# An antibody against a mixed surface of loops and strands

A surface that mixes charges, nonpolar side chains and exposed backbone poses a problem of matching: each polar group that a binder buries needs a partner to replace its water, and each nonpolar patch needs a complementary shape. Such a site, on an NAD(P)-binding domain-containing protein from Spirosoma, was the target of an antibody Fv. All structures and binding outcomes here were computational estimates, and none was measured.

Target sequence: MNKKILLIGRNPNVLASLADALTHEGLVVKTTNLVERASQDFDAAEFDLIAFGRGVDEQTNSLLKADFIAQKSSILFVDGLALITTLLVKQIQLVLADRPFAEKVIAEFSCQQHERLTIHITVLTDCQLLIDLYELDAVHHTRQETLVSTFVVAGNHSFSVDLQVDGTSTINFLVAEVANLALAVLPLQ

Starting Fv: VH: EVQLVQSGAEVKKPGESLRISCKGSGYTFTDYFIEWVRQMPGKGLEWMGDIDPYDSVTNYSPSFQGHVTISADKSISTAYLQWSSLKASDTAMYYCARSSDELGFALDYWGQGTLVTVSS VL: DIVMTQTPLSLPVTPGEPASISCKSSQSLLLSSLNLNYLTWYLQKPGQSPQLLIYWDIFRASGVPDRFSGSGSGTDFTLKISRVEAEDVGVYYCQNGRRGLGTFGQGTKLEIK

Predicted complex (target, then binder):
């Protein structure tokens, strides 16, 4: 059976876009923009994961979580939805994959900017490694660029990429992914 | 150019009602939150509350809950801060500013401020 | 509510020297999905509206000189000015950016001695 997701958020256009992306990945998705009623209108027992959309305040988030946990103590949550839809989808898939040691697959992830961007990463298993650049501009446009796509043996790796990051008008991240096993996010400044 | 233009200074007496305005231009008004900030004379900044103009959902600081009303009319790109009964302690500068989740709810553009003076 | 505590409250600085302002929150401001902190810095110059300096703890707003930098971890944040200039005079505020809980620090008045 496909995993079932409840999306809770205030903007129905954003919810529809997220729901479409998740459905395309084979998930069963329900949405609500009646945020304060969500725990009355939906039963957490019917879902595998509940995600909170953009604009849900911290107090409402905490109250709803308490209600949903009372309905299903094993319910999974994604907090503070990613700013980028494709990254959010990956984060949801990782949480649903029930891999409690995901952070142990990627032990270190850092970078240094000089003339070139030098990326340092430590992996604990032989794996196919993907490192992407994600850029988010002030008008909600996103761009994704693959910087590294290679098989690596367990151990320390260093990659040098000819990239200059303009941090004045965009928010930038490096995202390391290991074949649905691990996802690590590194903001660039 | 993004601008937030606030209504002019007000001189009022205790017990009077007041509504001040904040008109946004140069951007899609319903894509950003409007937040209100008080600055009492010689004091720091105090967050009062916010509104999402898309659906008019508000949040209030506990210090201001029940004392002020925040509203918006998205058809004219305008947010409002309103008192039903002013007090002398409401004498302050009031700023509106916008935020978005992309900027971590940072207040990236501010209005010029509306000075409200409440005295007998 | 989240309490934001700034230190120092008054900061006299000789021009050309560095300055550092601390901001501490009573709760973590970390957004773990993006590894970013909901921490914002503003400057209010005398007689002006506040202006954005740093958002998400580490990103400079457009037009902010690179002598300004932010850093921090969850609850402890620092604004640094590598070389103070006369135009940097004013009151600096940190703010928690968590929606519905937004609160300011007390402010730090930077002045030239």
């Amino acid at each position: 059976m496909n995993k079932k997701i409840l999306l809770i958020g205030r903007n129905p256009n954003v919810l529809a876009s997220l729901a479409d992306a998740l459905t395309h990945e084979g998930l069963v998705v329900k949405t609500t923009n009646l945020v304060e009623r969500a725990s009355q209108d939906f039963d957490a027992a019917e879902f595998d994961l509940i995600a909170f959309g953009r604009g849900v305040d911290e107090q409402t988030n905490s109250l709803l979580k308490a209600d949903f946990i009372a309905q299903k103590s094993s319910i999974l949550f994604v907090d503070g939805l990613a700013l980028i839809t494709t990254l959010l989808v990956k984060q949801i898939q990782l949480v649903l994959a029930d891999r409690p040691f995901a952070e142990k697959v990627i032990a270190e992830f850092s970078c240094q900017q000089h003339e070139r961007l030098t990326i340092h990463i430590t992996v604990l298993t032989d794996c196919q490694l993907l490192i992407d650049l994600y850029e988010l501009d002030a008008v909600h446009h996103t761009r994704q660029e693959t910087l590294v796509s290679t098989f690596v043996v367990a151990g320390n790796h260093s990659f040098s990429v000819d990239l200059q990051v303009d941090g004045t008008s965009t928010i930038n991240f490096l995202v390391a992914e290991v074949a649905n096993l691990a996802l690590a996010v590194l903001p660039l400044q | 150019e993004v601008q937030l233009v606030q209504s002019g200074a007000e001189v009022k007496k205790p017990g009077e009602s007041l509504r001040i305005s904040c008109k946004g231009s140069g951007y899609t008004f319903t894509d950003y939150f409007i937040e209100w900030v008080r600055q009492m004379p010689g004091k720091g900044l105090e967050w009062m509350g916010d509104i999402d103009p898309y659906d008019s959902v508000t949040n209030y600081s506990p210090s201001f809950q029940g004392h002020v009303t925040i509203s918006a009319d998205k058809s004219i790109s305008t947010a409002y801060l309103q008192w039903s009964s002013l007090k002398a302690s409401d004498t302050a500068m009031y700023y509106c500013a916008r935020s978005s989740d992309e900027l971590g709810f940072a207040l990236d553009y501010w209005g010029q401020g509306t000075l409200v003076t409440v005295s007998s | 509510d989240i309490v934001m505590t700034q230190t120092p409250l008054s900061l006299p600085v000789t021009p050309g020297e560095p300055a550092s302002i601390s901001c501490k929150s009573s709760q973590s401001l970390l957004l773990s999905s993006l590894n970013l902190n909901y921490l914002t810095w503003y400057l209010q110059k005398p007689g002006q509206s506040p202006q954005l300096l740093i958002y998400w703890d580490i990103f400079r707003a457009s037009g902010v000189p690179d002598r300004f930098s932010g850093s921090g971890s969850g609850t402890d944040f620092t604004l640094k000015i590598s070389r103070v200039e006369a135009e940097d005079v004013g009151v600096y505020y940190c703010q928690n950016g968590r929606r519905g809980l937004g609160t300011f620090g007390q402010g730090t008045k930077l002045e030239i001695k």

Numbering runs sequentially along each chain. Antibody residues carry VH or VL, and unlabelled residues belong to the target. Each round altered the template, the best design so far, and only improvements were carried forward.

## The strands and the arginine-bearing loops

Round 1 put methionine in place of VL Leu36, which lay against Pro187, and tyrosine in place of VL Phe59, which touched Ile171 and Leu188. The variant was predicted to bind more tightly and became the template. The methionine reached Phe173 as well as Pro187, while the tyrosine kept Ile171, left Leu188 and hydrogen-bonded to the Asn172 backbone. Elsewhere, VH Asp55 gained a salt bridge to Arg10, and a backbone hydrogen bond to Gln189 passed from VL Ile58 to VL Gly70. Wider nonpolar contact and a well-placed hydroxyl may each have contributed.

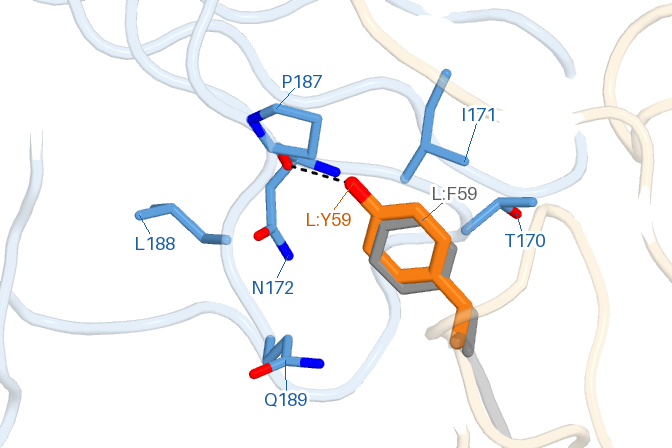
Tyrosine in place of VL Phe59 near Ile171, Asn172 and Leu188, with the old side chain gray, the new one orange and target residues blue. Dashes in these pictures mark polar contacts in a single prediction; the text counts only contacts that most of the models share.

Round 2 tried tyrosine in place of VH Asp101, which touched Leu81 and formed a salt bridge with Arg54. Lysine went in place of VL Arg99, which rested on Gly55 and shared a backbone hydrogen bond with Glu58. The change seemed to hurt predicted binding badly, and no reliable pose emerged. Losing the charge opposite Arg54 was one plausible cause.

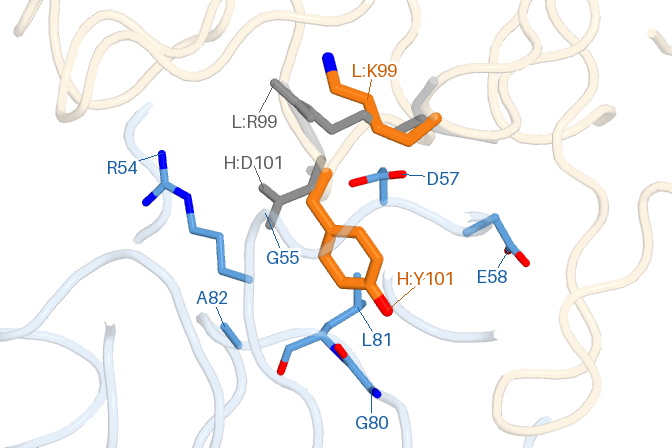
Tyrosine at VH 101 and lysine at VL 99, with Arg54, Gly55, Glu58 and Leu81.

Round 3 set isoleucine in place of VL Leu31, which grazed Asp79 and Leu81, and aspartate in place of VL Tyr59, the partner of Ile171 and Asn172. The pair was computed to be strongly unfavorable, leaving the complex poorly defined. A short carboxylate would probably cover Ile171 poorly and be costly to strip of water.

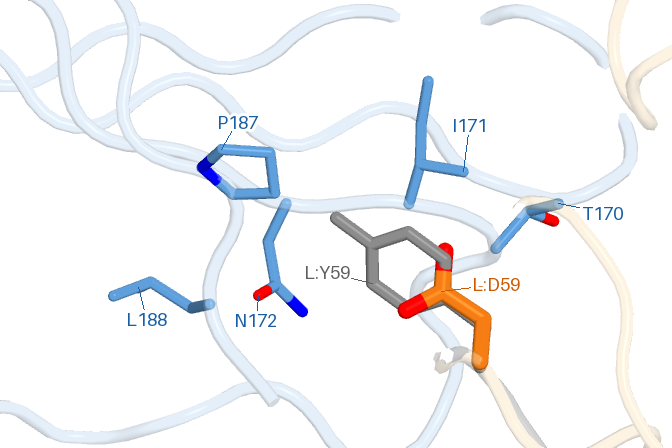
Aspartate at VL 59, overlaid on the template's pose near Ile171 and Asn172.

Round 4 introduced arginine in place of VH Tyr54, which lay on Pro12, and leucine in place of VH Val57, which met Arg10. Predicted binding was looser than the template's. The leucine kept its contact, but the arginine only brushed Asn11, and the VH Asp55 salt bridge disappeared. The swap had traded a ring suited to proline for a positive charge that Arg10 may have repelled.

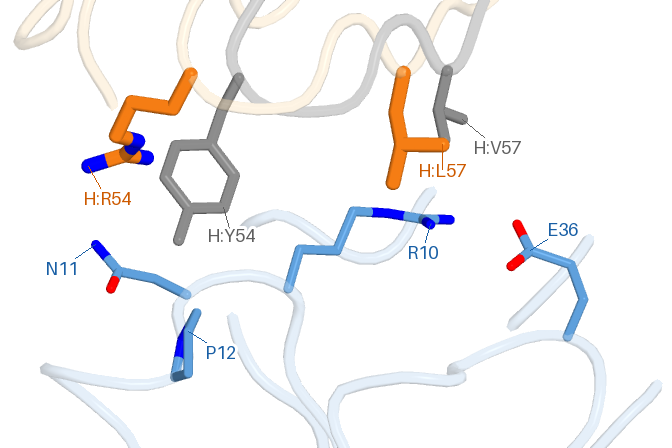
Arginine at VH 54 and leucine at VH 57, beside Arg10, Asn11 and Pro12.

Round 5 used serine in place of VL Tyr59, on Ile171 and Asn172, and leucine in place of VL Arg99, on Gly55 and Glu58. The change appeared to do great harm in the model, and the pose shifted. The leucine retained the old contacts and added Asp57, whereas the serine bonded only to the Leu188 backbone. VH Tyr32 took over His140 from VH Glu102, and VL Ser33 lost its bond to Gln91. A hydroxyl without its ring was probably too small to hold the strand.

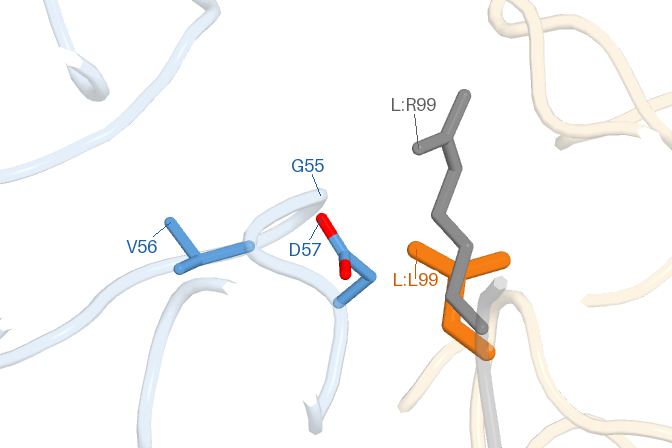
Leucine in place of VL Arg99, beside Gly55 and Asp57.

## Polar contacts across the loops

Round 6 placed alanine at VL Ser33, which hydrogen-bonded to the Asp79 backbone and, through its own backbone, to Gln91. Tryptophan went in place of VL Arg98, the salt-bridge partner of Glu58. The swaps were predicted to be highly unfavorable, and the Fv found no convincing orientation. Each removed a polar group that had a partner, so either could have been responsible.

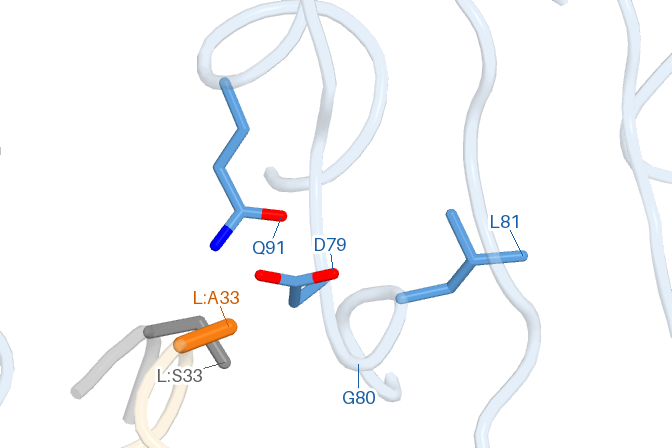
Alanine in place of VL Ser33, near Asp79 and Gln91.

Round 7 tried tyrosine in place of VH Asn59, which touched Asp57, and isoleucine in place of VL Tyr55, a framework residue that lay against Thr170 and bonded to its backbone. Binding was expected to be weaker. The new tyrosine hydrogen-bonded to Arg10 and Asp57, the isoleucine met Ile171, and VL Tyr59 gained Leu188. However, VH Asp55 and VH Val57 lost Arg10, and VL Arg99 lost Gly55. These losses, with the Thr170 bond, apparently outweighed the gains.

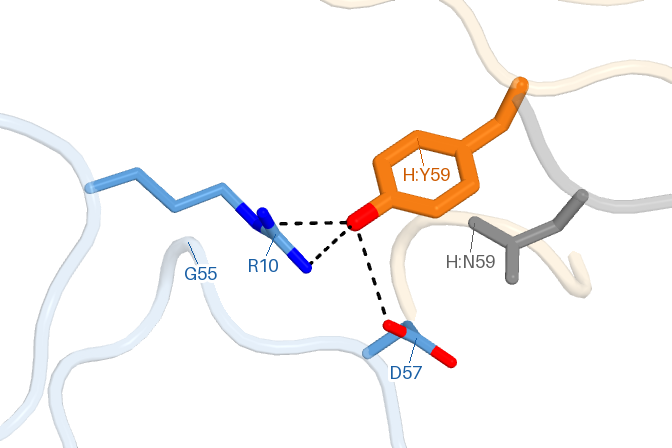
Tyrosine in place of VH Asn59, with Arg10, Gly55 and Asp57.

Round 8 combined serine in place of VH Asp101, opposite Arg54 and Leu81, with glutamine in place of VL Leu34, which lightly touched Leu81, Leu87, Phe173, Val185 and Pro187. The change seemed very damaging in the prediction, which gave no dependable complex. Serine could not offset the arginine's charge, and an amide was probably ill suited to such nonpolar surroundings.

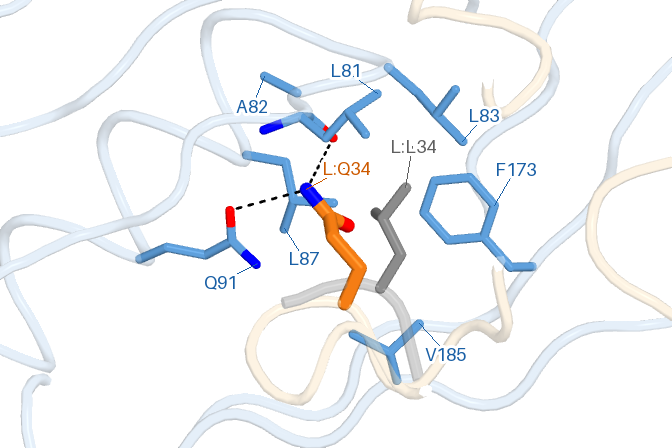
Glutamine in place of VL Leu34, among Leu81, Leu87, Phe173 and Val185.

Round 9 put alanine in place of VH Asp101, again opposite Arg54, and arginine in place of VL Ser33, beside Asp79 and Gln91. This was computed to be markedly unfavorable, and the binding mode was uncertain. Besides the missing carboxylate, arginine may have been too large for a position so close to the target's backbone.

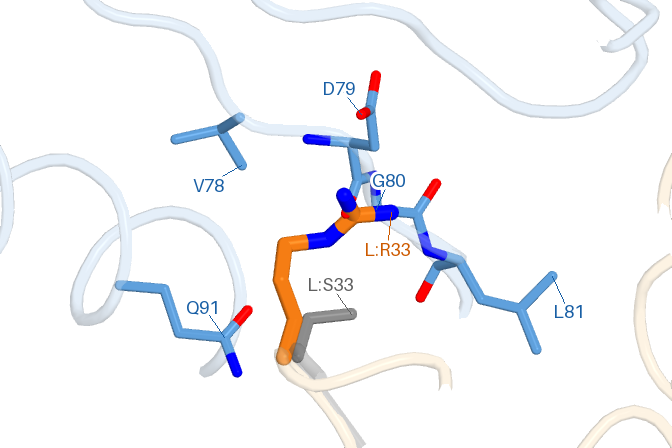
Arginine at VL 33, overlaid on the template's pose near Asp79 and Gln91.

## The strand edge and its surroundings

Round 10 brought glutamine in place of VH Asn59, next to Asp57, and leucine in place of VL Tyr59, on Ile171 and Asn172. Predicted binding was far looser, with no trustworthy pose. Leucine offered nonpolar bulk but no donor for the Asn172 backbone, although the longer amide at VH 59 could also have interfered.

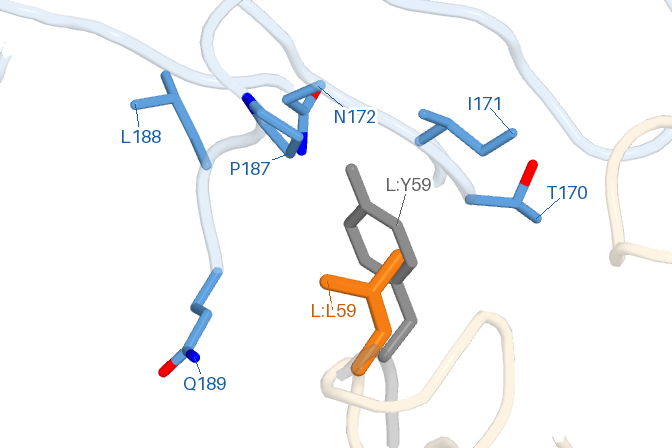
Leucine in place of VL Tyr59, near Ile171, Asn172 and Leu188.

Round 11 set histidine in place of VH Asp55, which paired with Arg10, and arginine in place of VL Tyr59, at the same strand edge. The change seemed to hurt modelled binding severely. The histidine only skimmed Arg10, Asn11 and Pro12, while the arginine hydrogen-bonded to Ser169 and Thr170 and touched Gln189. VH Leu103 gained Thr170, but VH Val57 lost Arg10, VL Met36 lost Phe173 and VL Gly70 lost Gln189. New polar bonds apparently could not repay the salt bridge and the nonpolar packing.

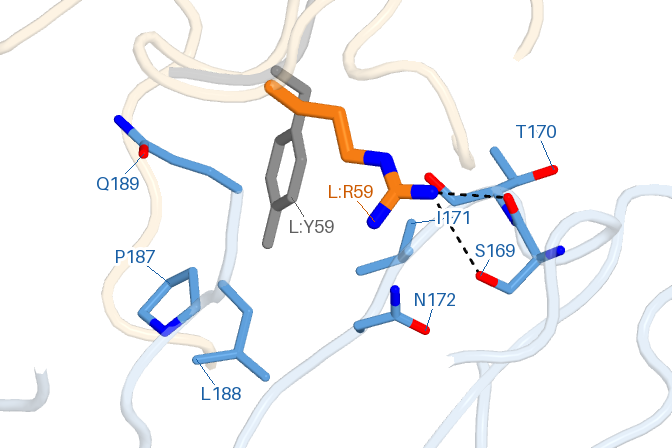
Arginine in place of VL Tyr59, with Ser169, Thr170, Ile171 and Gln189.

Round 12 tried valine in place of VH Leu103, which grazed Thr170, and proline in place of VL Tyr55, which bonded to it. The pair was predicted to be strongly unfavorable. Neither new residue held a lasting contact, and although VL Tyr59 gained Leu188, VL Asn35 lost its packing against Val185 and VL Met36 left Phe173. Both side chains were probably too short, and proline may also have distorted the framework.

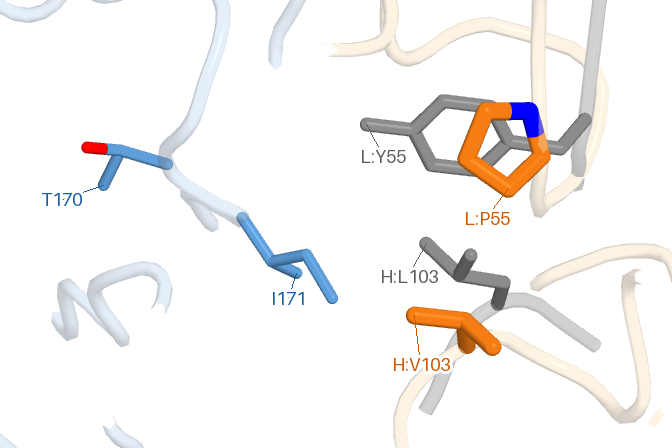
Proline at VL 55 and valine at VH 103, with Thr170 and Ile171.

Round 13 put glutamate in place of VH Asp101, which met Arg54 and Leu81, and proline in place of VL Ser32, which had no persistent target contact. The variant was predicted to bind more tightly and became the template. The glutamate lay against both residues, though without the salt bridge, and the proline stayed clear. VH Leu103 settled onto Thr170, and VL Tyr59 gained a bond to the Leu188 backbone. Glutamate preserved the negative charge and proline may have stiffened its loop, but the contacts did not establish which mattered.

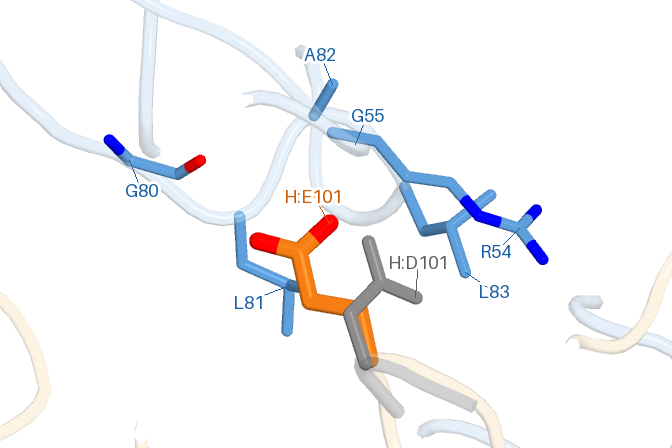
Glutamate in place of VH Asp101, near Arg54 and Leu81.

Round 14 used tryptophan in place of VL Tyr55, on Thr170, and methionine in place of VL Leu101, on Glu58. The change seemed to hurt predicted binding. The methionine kept its contact, the tryptophan spread over Ser169, Thr170 and Ile171, and VL Trp56 gained Ile171. Yet the bond to the Thr170 backbone vanished, as did the packing of VH Leu103, suggesting that a larger ring could not replace the hydroxyl.

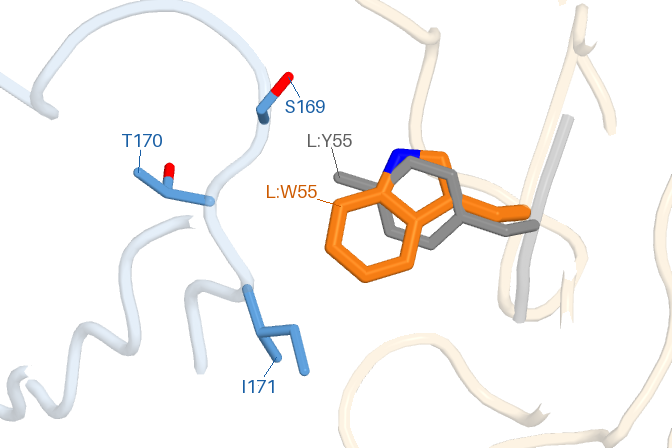
Tryptophan in place of VL Tyr55, beside Ser169, Thr170 and Ile171.

Round 15 introduced glutamate in place of VL Ile58, which rested on Pro187 and Gln189, and tyrosine in place of VL Gly100, which just reached Asp57. The swaps were computed to be very unfavorable, and no credible pose resulted. A carboxylate probably suited Pro187 poorly, and the ring may have crowded the glycine's loop.

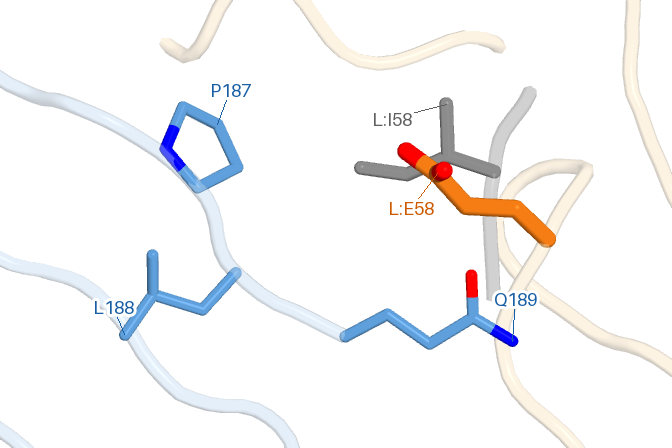
Glutamate in place of VL Ile58, near Pro187, Leu188 and Gln189.

## The interface as a whole

The best design came from round 13 and carried VH Glu101, VL Pro32, VL Met36 and VL Tyr59. Its interface was confidently modelled, and it was predicted to bind far better than the starting Fv.

Final Fv: VH: EVQLVQSGAEVKKPGESLRISCKGSGYTFTDYFIEWVRQMPGKGLEWMGDIDPYDSVTNYSPSFQGHVTISADKSISTAYLQWSSLKASDTAMYYCARSSEELGFALDYWGQGTLVTVSS VL: DIVMTQTPLSLPVTPGEPASISCKSSQSLLLPSLNMNYLTWYLQKPGQSPQLLIYWDIYRASGVPDRFSGSGSGTDFTLKISRVEAEDVGVYYCQNGRRGLGTFGQGTKLEIK

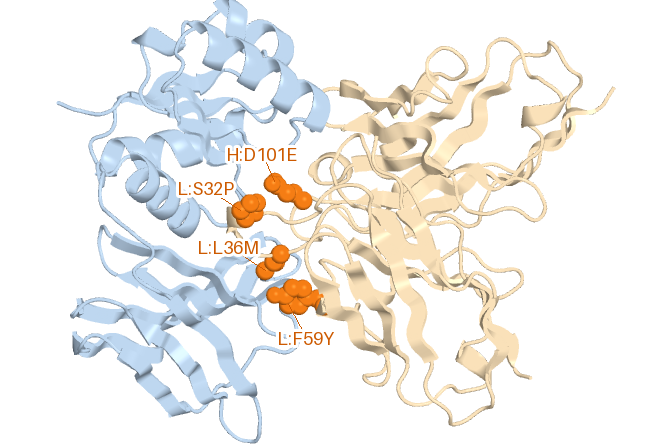
The final complex, with the target pale blue, the Fv pale orange and side chains that differ from the start as orange spheres.

Because swaps came in pairs, individual preferences remained inferences. Along the strands, the predictions favored tyrosine at VL 55 and VL 59, combining packing with hydrogen bonds to the target's backbone. They also favored nonpolar side chains at VL 34, VL 36 and VL 58, covering Leu81, Ile171, Phe173 and Pro187.

Across the loops, they favored an acid at VH 101 near Arg54, arginine at VL 98 opposite Glu58, a small hydroxyl at VL 33 beside Asp79, and a ring at VH 54 on Pro12. They argued against replacing either strand-facing tyrosine, placing polar groups on the nonpolar patch, or disturbing the partners of Arg10, even where a swap brought new contacts of its own.